A binder at this site on a pyridoxamine 5'-phosphate oxidase family protein from Palleronia faced a mixed chemical surface. One target helix set acidic and basic side chains among glycine, alanine and tryptophan, while a neighbouring strand and loop presented serine hydroxyls beside a proline ring. The problem was to cover the nonpolar parts without leaving polar groups stranded.

Target sequence: MTAMDDWANDLTKLWDFCWQKLGRGAADAKSPLHRPVLATVGLGGGAEARTLVLRGASPSARTLELHTDTASTKVSELRATPLASLLFWDPKSDLQLRARVHVQIDEDTDGLWSRLSDGARSNYGGTPPTGAPILSPDAYDKTPQPDRLTRLVCHLQSLDVVHLGPEHRRALYARDADFTGQWLAP

The starting design, a 70-residue minibinder: SLTEEEKDEAYEAGMGEIKSLIKKGEINKKELMEALQIFFKINGLTDPDSDMQRNFIEYFQDYFKYIQKQ

Co-folded model of the target and the binder:
């Protein structure tokens, strides 16, 4: 019996394997899980999506953490509708993870700001704010602003896992079932 | 020599070994930190500016806490 058979056909082992992948995704920029897509409900009701960097994964809290600019449209969208999805794709393992999340916006970030390099701080702030129209490509200033750093603490509601190998497998882990998992038709 | 795929698999196996020791109750917090330092050295994760070591440490400390609550 192989390690593949152990985790691929066991709901508890598959759950643990997914968290191992997410943990590496948060820690290792070379991981394909480092840059998930965050999908939100747009202010006009349509779907909106963009890539962000995964900054943390906590199996004990069942959270995923992202960082973003407070003034960004995605933060306004999440204030209006805090339910979102994170989509991960690992082409090496043929593994797709789709996390439905409830997003807690945490602006109490002075400790985090104190640890950022000057280069990283320049990603949070600027005039005009991210997404605002500008008259030419360089008509903006990247002045760092500590109150523009926001943590998105994404509380897992469900994890939908698809393995797209020769034999497709699909499982769903839902909060209302204490994340025990169930097989789904792939 | 190892392919890139085999190197990646060995890297994941190292993470799995540390998790296995935690699940079996075979290491304490001090021993976890020692095992992580060896893992970093073996895998070349020595760049102080990447925050990579801190993120791995935070993940495994959280995992340790998670298992203790089981």
């Amino acid at each position: 019996m192989t390690a593949m058979d152990d985790w691929a056909n066991d709901l508890t082992k598959l759950w643990d394997f997914c968290w191992q992948k997410l943990g590496r995704g948060a820690a290792d920029a070379k991981s394909p899980l480092h840059r998930p897509v965050l999908a939100t409900v747009g202010l006009g009701g349509g779907a909106e999506a963009r890539t962000l960097v995964l900054r943390g994964a906590s199996p004990s809290a069942r959270t995923l953490e992202l960082h973003t600019d407070t003034a960004s449209t995605k933060v306004s969208e999440l204030r209006a509708t805090p339910l979102a999805s994170l989509l991960f794709w690992d082409p090496k393992s043929d593994l797709q993870l789709r996390a439905r999340v409830h997003v807690q916006i945490d602006e109490d970030t002075d400790g985090l700001w104190s640890r950022l390099s000057d280069g990283a701080r320049s990603n949070y702030g600027g005039t005009p704010p991210t997404g605002a129209p500008i008259l030419s490509p360089d008509a903006y200033d990247k002045t760092p602003q500590p109150d523009r750093l926001t943590r998105l603490v994404c509380h897992l509601q469900s994890l939908d896992v698809v393995h797209l190998g020769p034999e497709h497998r699909r499982a769903l882990y839902a909060r209302d079932a204490d994340f025990t998992g169930q097989w789904l038709a792939p | 020599s190892l392919t890139e795929e085999e190197k990646d698999e060995a890297y994941e196996a190292g993470m799995g070994e540390i998790k296995s020791l935690i699940k079996k109750g075979e290491i304490n917090k001090k021993e976890l930190m020692e095992a992580l330092q060896i893992f970093f050295k073996i895998n070349g994760l020595t760049d102080p500016d990447s925050d990579m070591q801190r993120n791995f440490i935070e993940y495994f400390q959280d995992y340790f806490k998670y298992i203790q609550k089981q």

All structures were predictions, and every verdict on binding came from scoring those modelled interfaces, with nothing measured.

The first candidate combined M52E and N55T on binder helix 3, where Met52 had rested against target Asp28 and Asn55 against target Ala27. It scored far above the starting design and became the incumbent. Glu52 now lay on Ala27, and Thr55 covered both Ala26 and Ala27 of the target. Elsewhere, binder Asp8 gained a backbone hydrogen bond to target Arg24 and a salt bridge to target Lys92, and binder Tyr11 settled against Asp28. Threonine's methyl group plausibly suited the alanines, whereas Glu52 brought a like charge near Asp28, but neither change was tested alone.

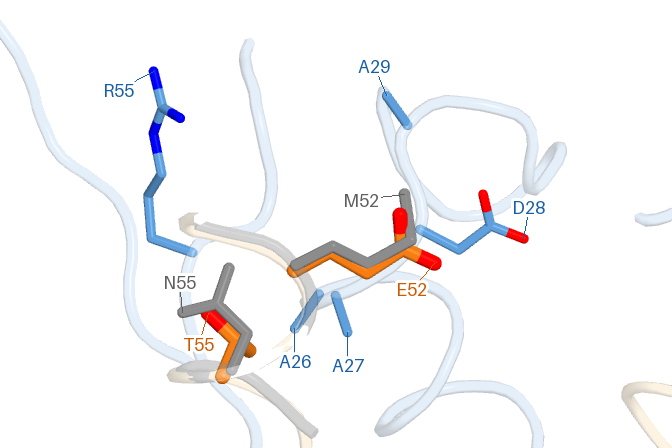
N55T and M52E beside target Ala26, Ala27 and Asp28, with old side chains in gray, new ones in orange and target residues in blue. In every panel, a dashed line is a polar contact in that particular model; the text goes by what most predictions agree on, which may be fewer bonds.

Y11F removed the hydroxyl from a helix 1 tyrosine that lay against target Arg24 and Asp28. The candidate scored level with the incumbent and was set aside. Phe11 kept the Arg24 contact but not the one with Asp28, and binder Glu52 slipped off target Ala27. The ring's position against the arginine apparently mattered more than the hydroxyl.

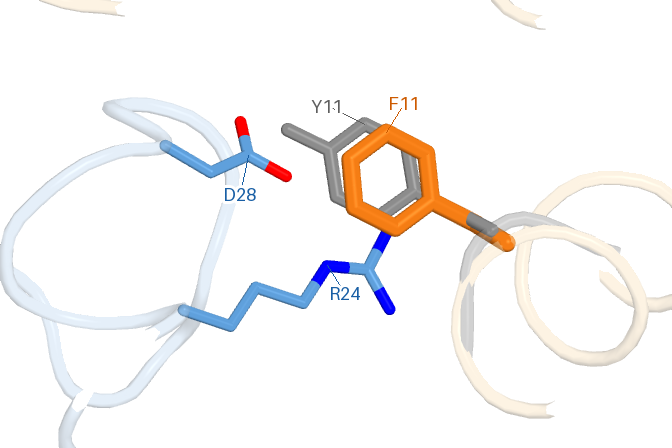
Y11F with target Arg24 and Asp28.

On helix 3, F56L replaced a phenylalanine that touched target Arg24 and Ala27. This candidate was superior by the score, and the change was carried forward. Leu56 touched only Ala27. A smaller nonpolar side chain may have fitted more easily against the target helix, although the contacts alone did not explain the gain.

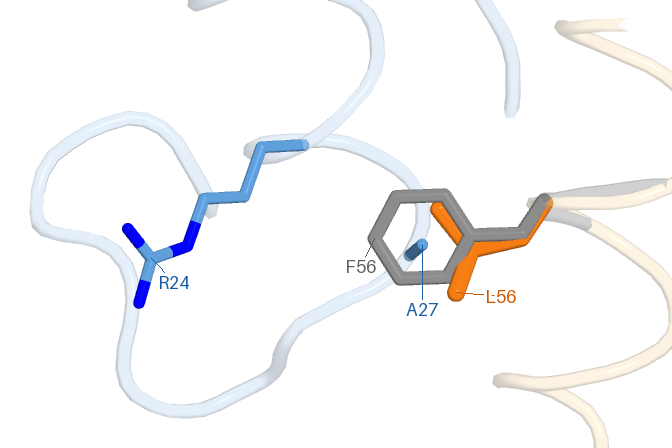
F56L beside target Arg24 and Ala27.

Next came R54L, at a helix 3 arginine that sat against target Arg115, one positive charge beside another. The score was essentially unchanged, and Arg54 stayed. Leu54 found no lasting partner, while binder Tyr59 gained a hydrogen bond to the backbone of target Gln20 and binder Tyr66 gained one to target Trp15. The paired arginines had probably cost little, perhaps because water screened their charges.

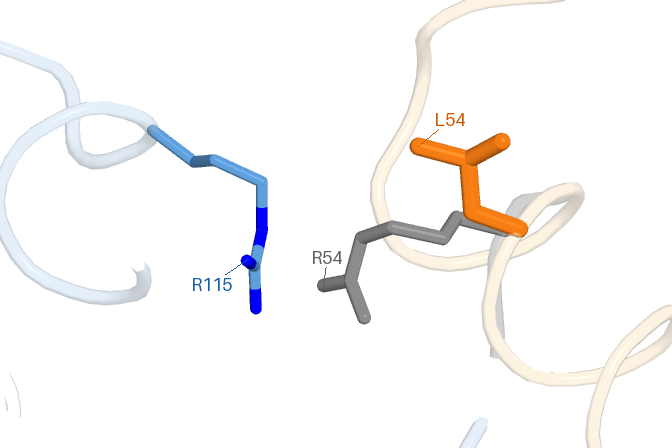
R54L and target Arg115.

K19M and Y59F were made together. On helix 1, Lys19 had formed a salt bridge with target Asp16 and a hydrogen bond with Gln20. On helix 3, Tyr59 had lain over target Trp19, Gly23 and Pro59, hydrogen bonding to the Trp19 backbone. The pair scored above the incumbent, and both changes were kept. Met19 leaned on Gln20, Phe59 added target Ala57 to the ring's earlier neighbours, and binder Tyr66 gained a hydrogen bond to target Trp15. Nonpolar packing may have served better than polar groups that had to shed water to make their bonds, but each change's share was unknown.

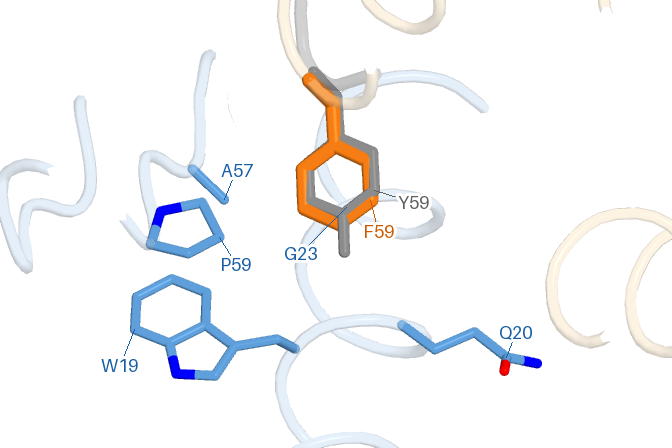
Y59F among target Trp19, Gln20, Gly23, Ala57 and Pro59.

Another candidate paired M15E with F59V. Met15 on helix 1 had lain along target Gln20 and Arg24, and Phe59 had covered target Trp19, Gly23, Ala57 and Pro59. The result was far inferior by the score and was dropped. The binder could no longer be placed reliably, so there were no new contacts to read. Valine was probably too short to fill the ring's space, and glutamate may have put a charge where it would be partly buried. Either or both could have been responsible.

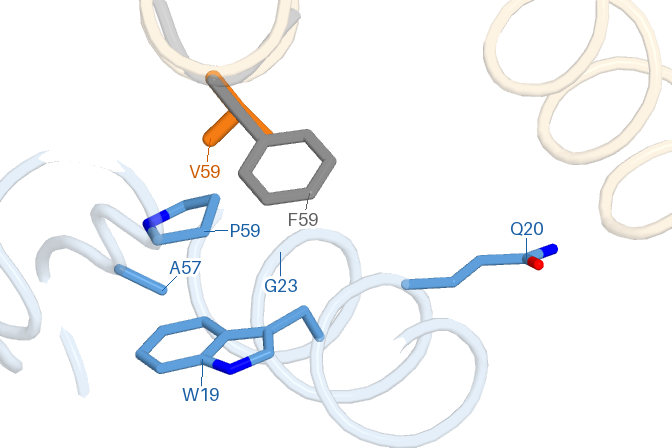
F59V with target Trp19, Gly23, Ala57 and Pro59.

E5V altered a glutamate near the start of helix 1 that only grazed target Lys92. The score hardly moved, leaving the incumbent in place. Val5 made no consistent contact, which suggested that this position lay outside the working interface.

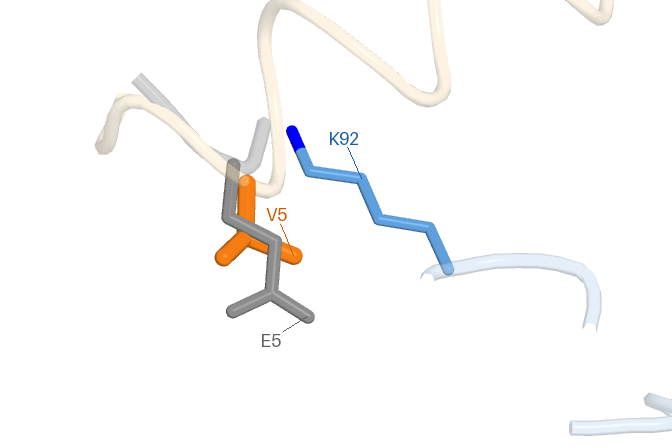
E5V and target Lys92.

M15L exchanged the binder methionine lying along target Gln20 and Arg24 for a branched side chain. It scored about the same as the incumbent and was not adopted. Leu15 met the same two residues, so either nonpolar side chain seemed able to cover their hydrocarbon stems.

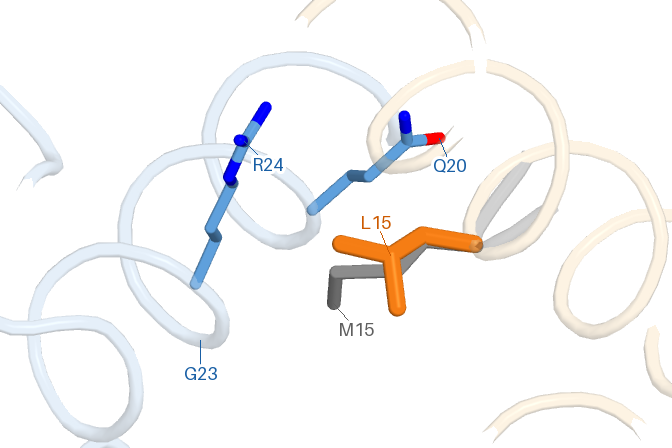
M15L beside target Gln20, Gly23 and Arg24.

E12D and K24N both fell on helix 1. Glu12 had made backbone and side-chain hydrogen bonds to target Gln20, rested on Lys21, and formed salt bridges with Lys21 and Arg24; binder Lys24 had no regular partner. The candidate was comparable by the score, and neither change was kept. Asp12 preserved both salt bridges and the backbone bond but gave up the other contacts, and Asn24 stayed clear of the target. Negative charge at position 12 appeared to matter more than reach.

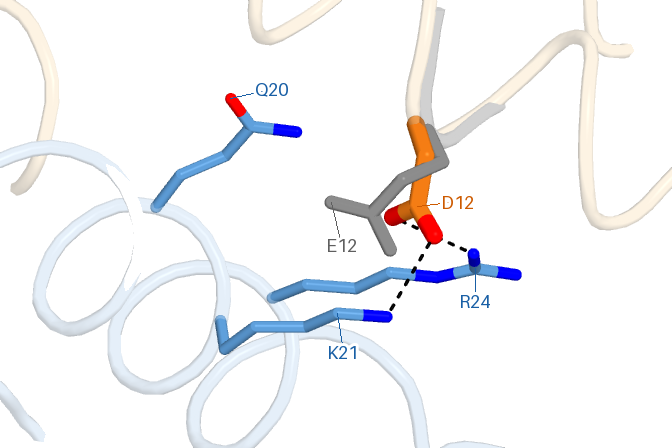
E12D with target Gln20, Lys21 and Arg24.

Y11R and Y63E put charges in place of two binder tyrosines. Tyr11 had touched target Arg24 and Asp28, while Tyr63 on helix 3 had hydrogen bonded to target Asp16 and leaned on Pro59. This candidate scored far below the incumbent and was discarded. Arg11 formed a salt bridge with Asp28 but pressed against the positive Arg24, and Glu63 merely brushed target Pro59 and Ser60. Binder Met19 also lost target Gln20, and binder Phe59 lost target Trp19 and Ala57. One or both tyrosines probably helped seat the whole binding face, a role the new salt bridge did not replace.

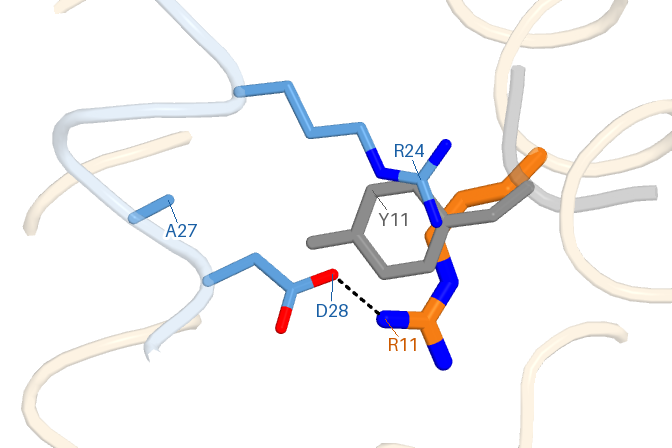
Y11R beside target Arg24, Ala27 and Asp28.

M19N came with D62Q. Binder Met19 had rested on target Gln20, and Asp62 on helix 3 had nestled against target Ser58 and Ser60, hydrogen bonding to both and to the Ser60 backbone. By the score the pair was far inferior, and the incumbent stood. Asn19 left Gln20 and only skimmed target Asp16. Gln62 still bonded to both serines but lost the close packing and the backbone bond. Asparagine may have lacked the reach shared by lysine and methionine, and glutamine may have fitted the serines less snugly; the two effects could not be separated.

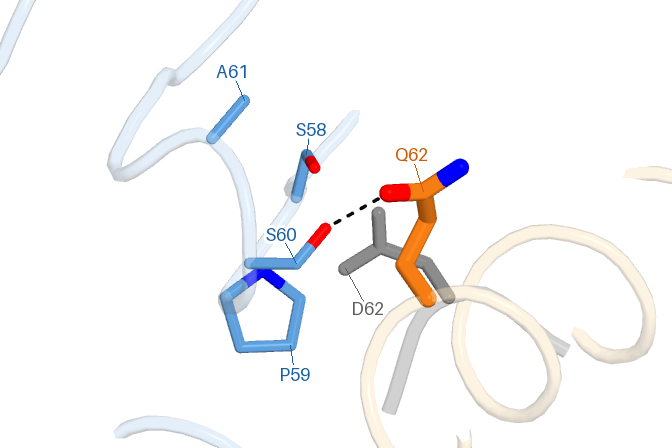
D62Q with target Ser58, Pro59, Ser60 and Ala61.

G16A added a methyl group to a helix 1 glycine in glancing contact with target Gln20. The candidate roughly tied with the incumbent, so glycine remained. Ala16 touched Gln20 just as lightly, suggesting room for the methyl but little for it to do.

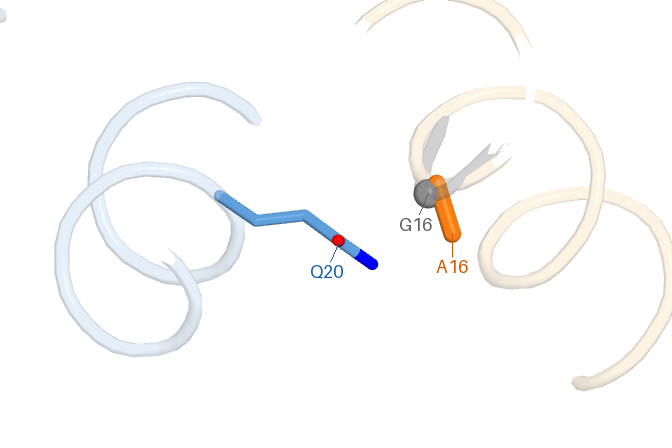
G16A and target Gln20.

E12D was then paired with F64Y. Binder Glu12 had engaged target Gln20, Lys21 and Arg24, whereas Phe64 on helix 3 had no persistent target contact. The score showed no real difference, and the incumbent was retained. Asp12 again held the salt bridges and backbone bond, and Tyr64 found no partner, presumably leaving the interface much as before.

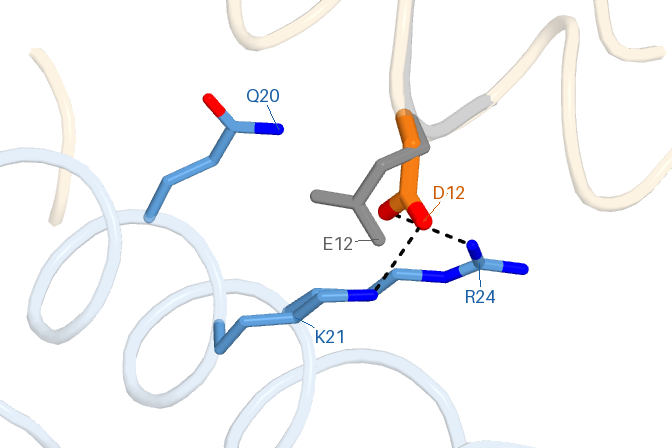
E12D beside target Gln20, Lys21 and Arg24.

In the candidate carrying E31Q and Y66L, the helix 2 glutamate had been off the interface, while the helix 3 tyrosine had hydrogen bonded to target Trp15 and covered Pro59 and Ser60. It scored on a par with the incumbent and was not taken forward. Gln31 remained unengaged, and Leu66 kept the packing without the hydrogen bond, which was therefore probably dispensable.

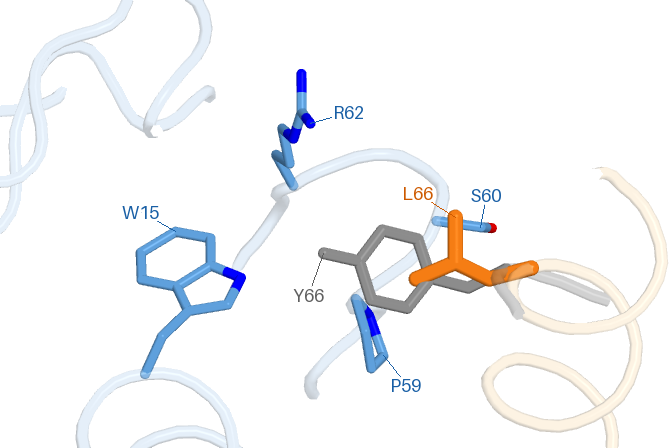
Y66L with target Trp15, Pro59, Ser60 and Arg62.

E12D was also combined with L45I, shortening the acid that faced target Gln20, Lys21 and Arg24 and altering a binder loop residue with no stable target contact. The outcome was even by the score, and neither change was retained. Ile45 stayed off the target, and Asp12 kept its salt bridges and backbone bond, consistent with either acid serving here.

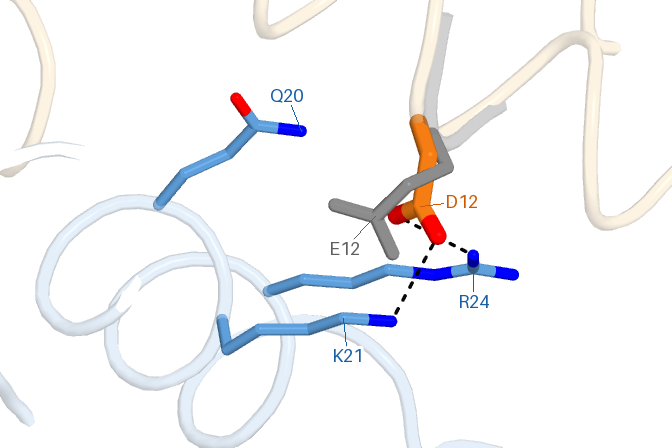
E12D among target Gln20, Lys21 and Arg24.

The best design overall carried K19M, M52E, N55T, F56L and Y59F. It scored far above the start, and its interface was predicted with confidence.

Final sequence: SLTEEEKDEAYEAGMGEIMSLIKKGEINKKELMEALQIFFKINGLTDPDSDEQRTLIEFFQDYFKYIQKQ

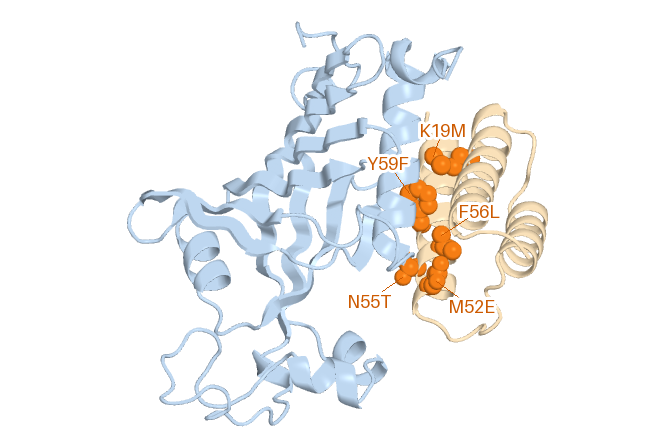
The final complex, with the target in pale blue, the binder in pale orange and side chains that differ from the start as orange spheres.

The predictions favored a nonpolar centre spread across binder helices 1 and 3. Phe59 covered target Trp19, Gly23, Ala57 and Pro59, while compact Thr55 and Leu56 met the alanine patch around target Ala27; of these, only Leu56 showed a benefit on its own. Along target Gln20 and Arg24, the models favored methionine at binder position 19, methionine or leucine at 15, and an aromatic ring at 11.

Around that centre, the favored design had an acid at binder position 12 facing target Lys21 and Arg24, Asp62 against the target serines, and Tyr63 spanning target Asp16 and Pro59. Tyrosine or leucine served at 66, and the changes at binder positions 5, 16, 24, 31, 45, 54 and 64 made little difference. The combinations to avoid, each costly to predicted binding, were a charge at 15 with a small residue at 59, charges replacing the rings at 11 and 63, and a short polar residue at 19 with a longer, neutral one at 62.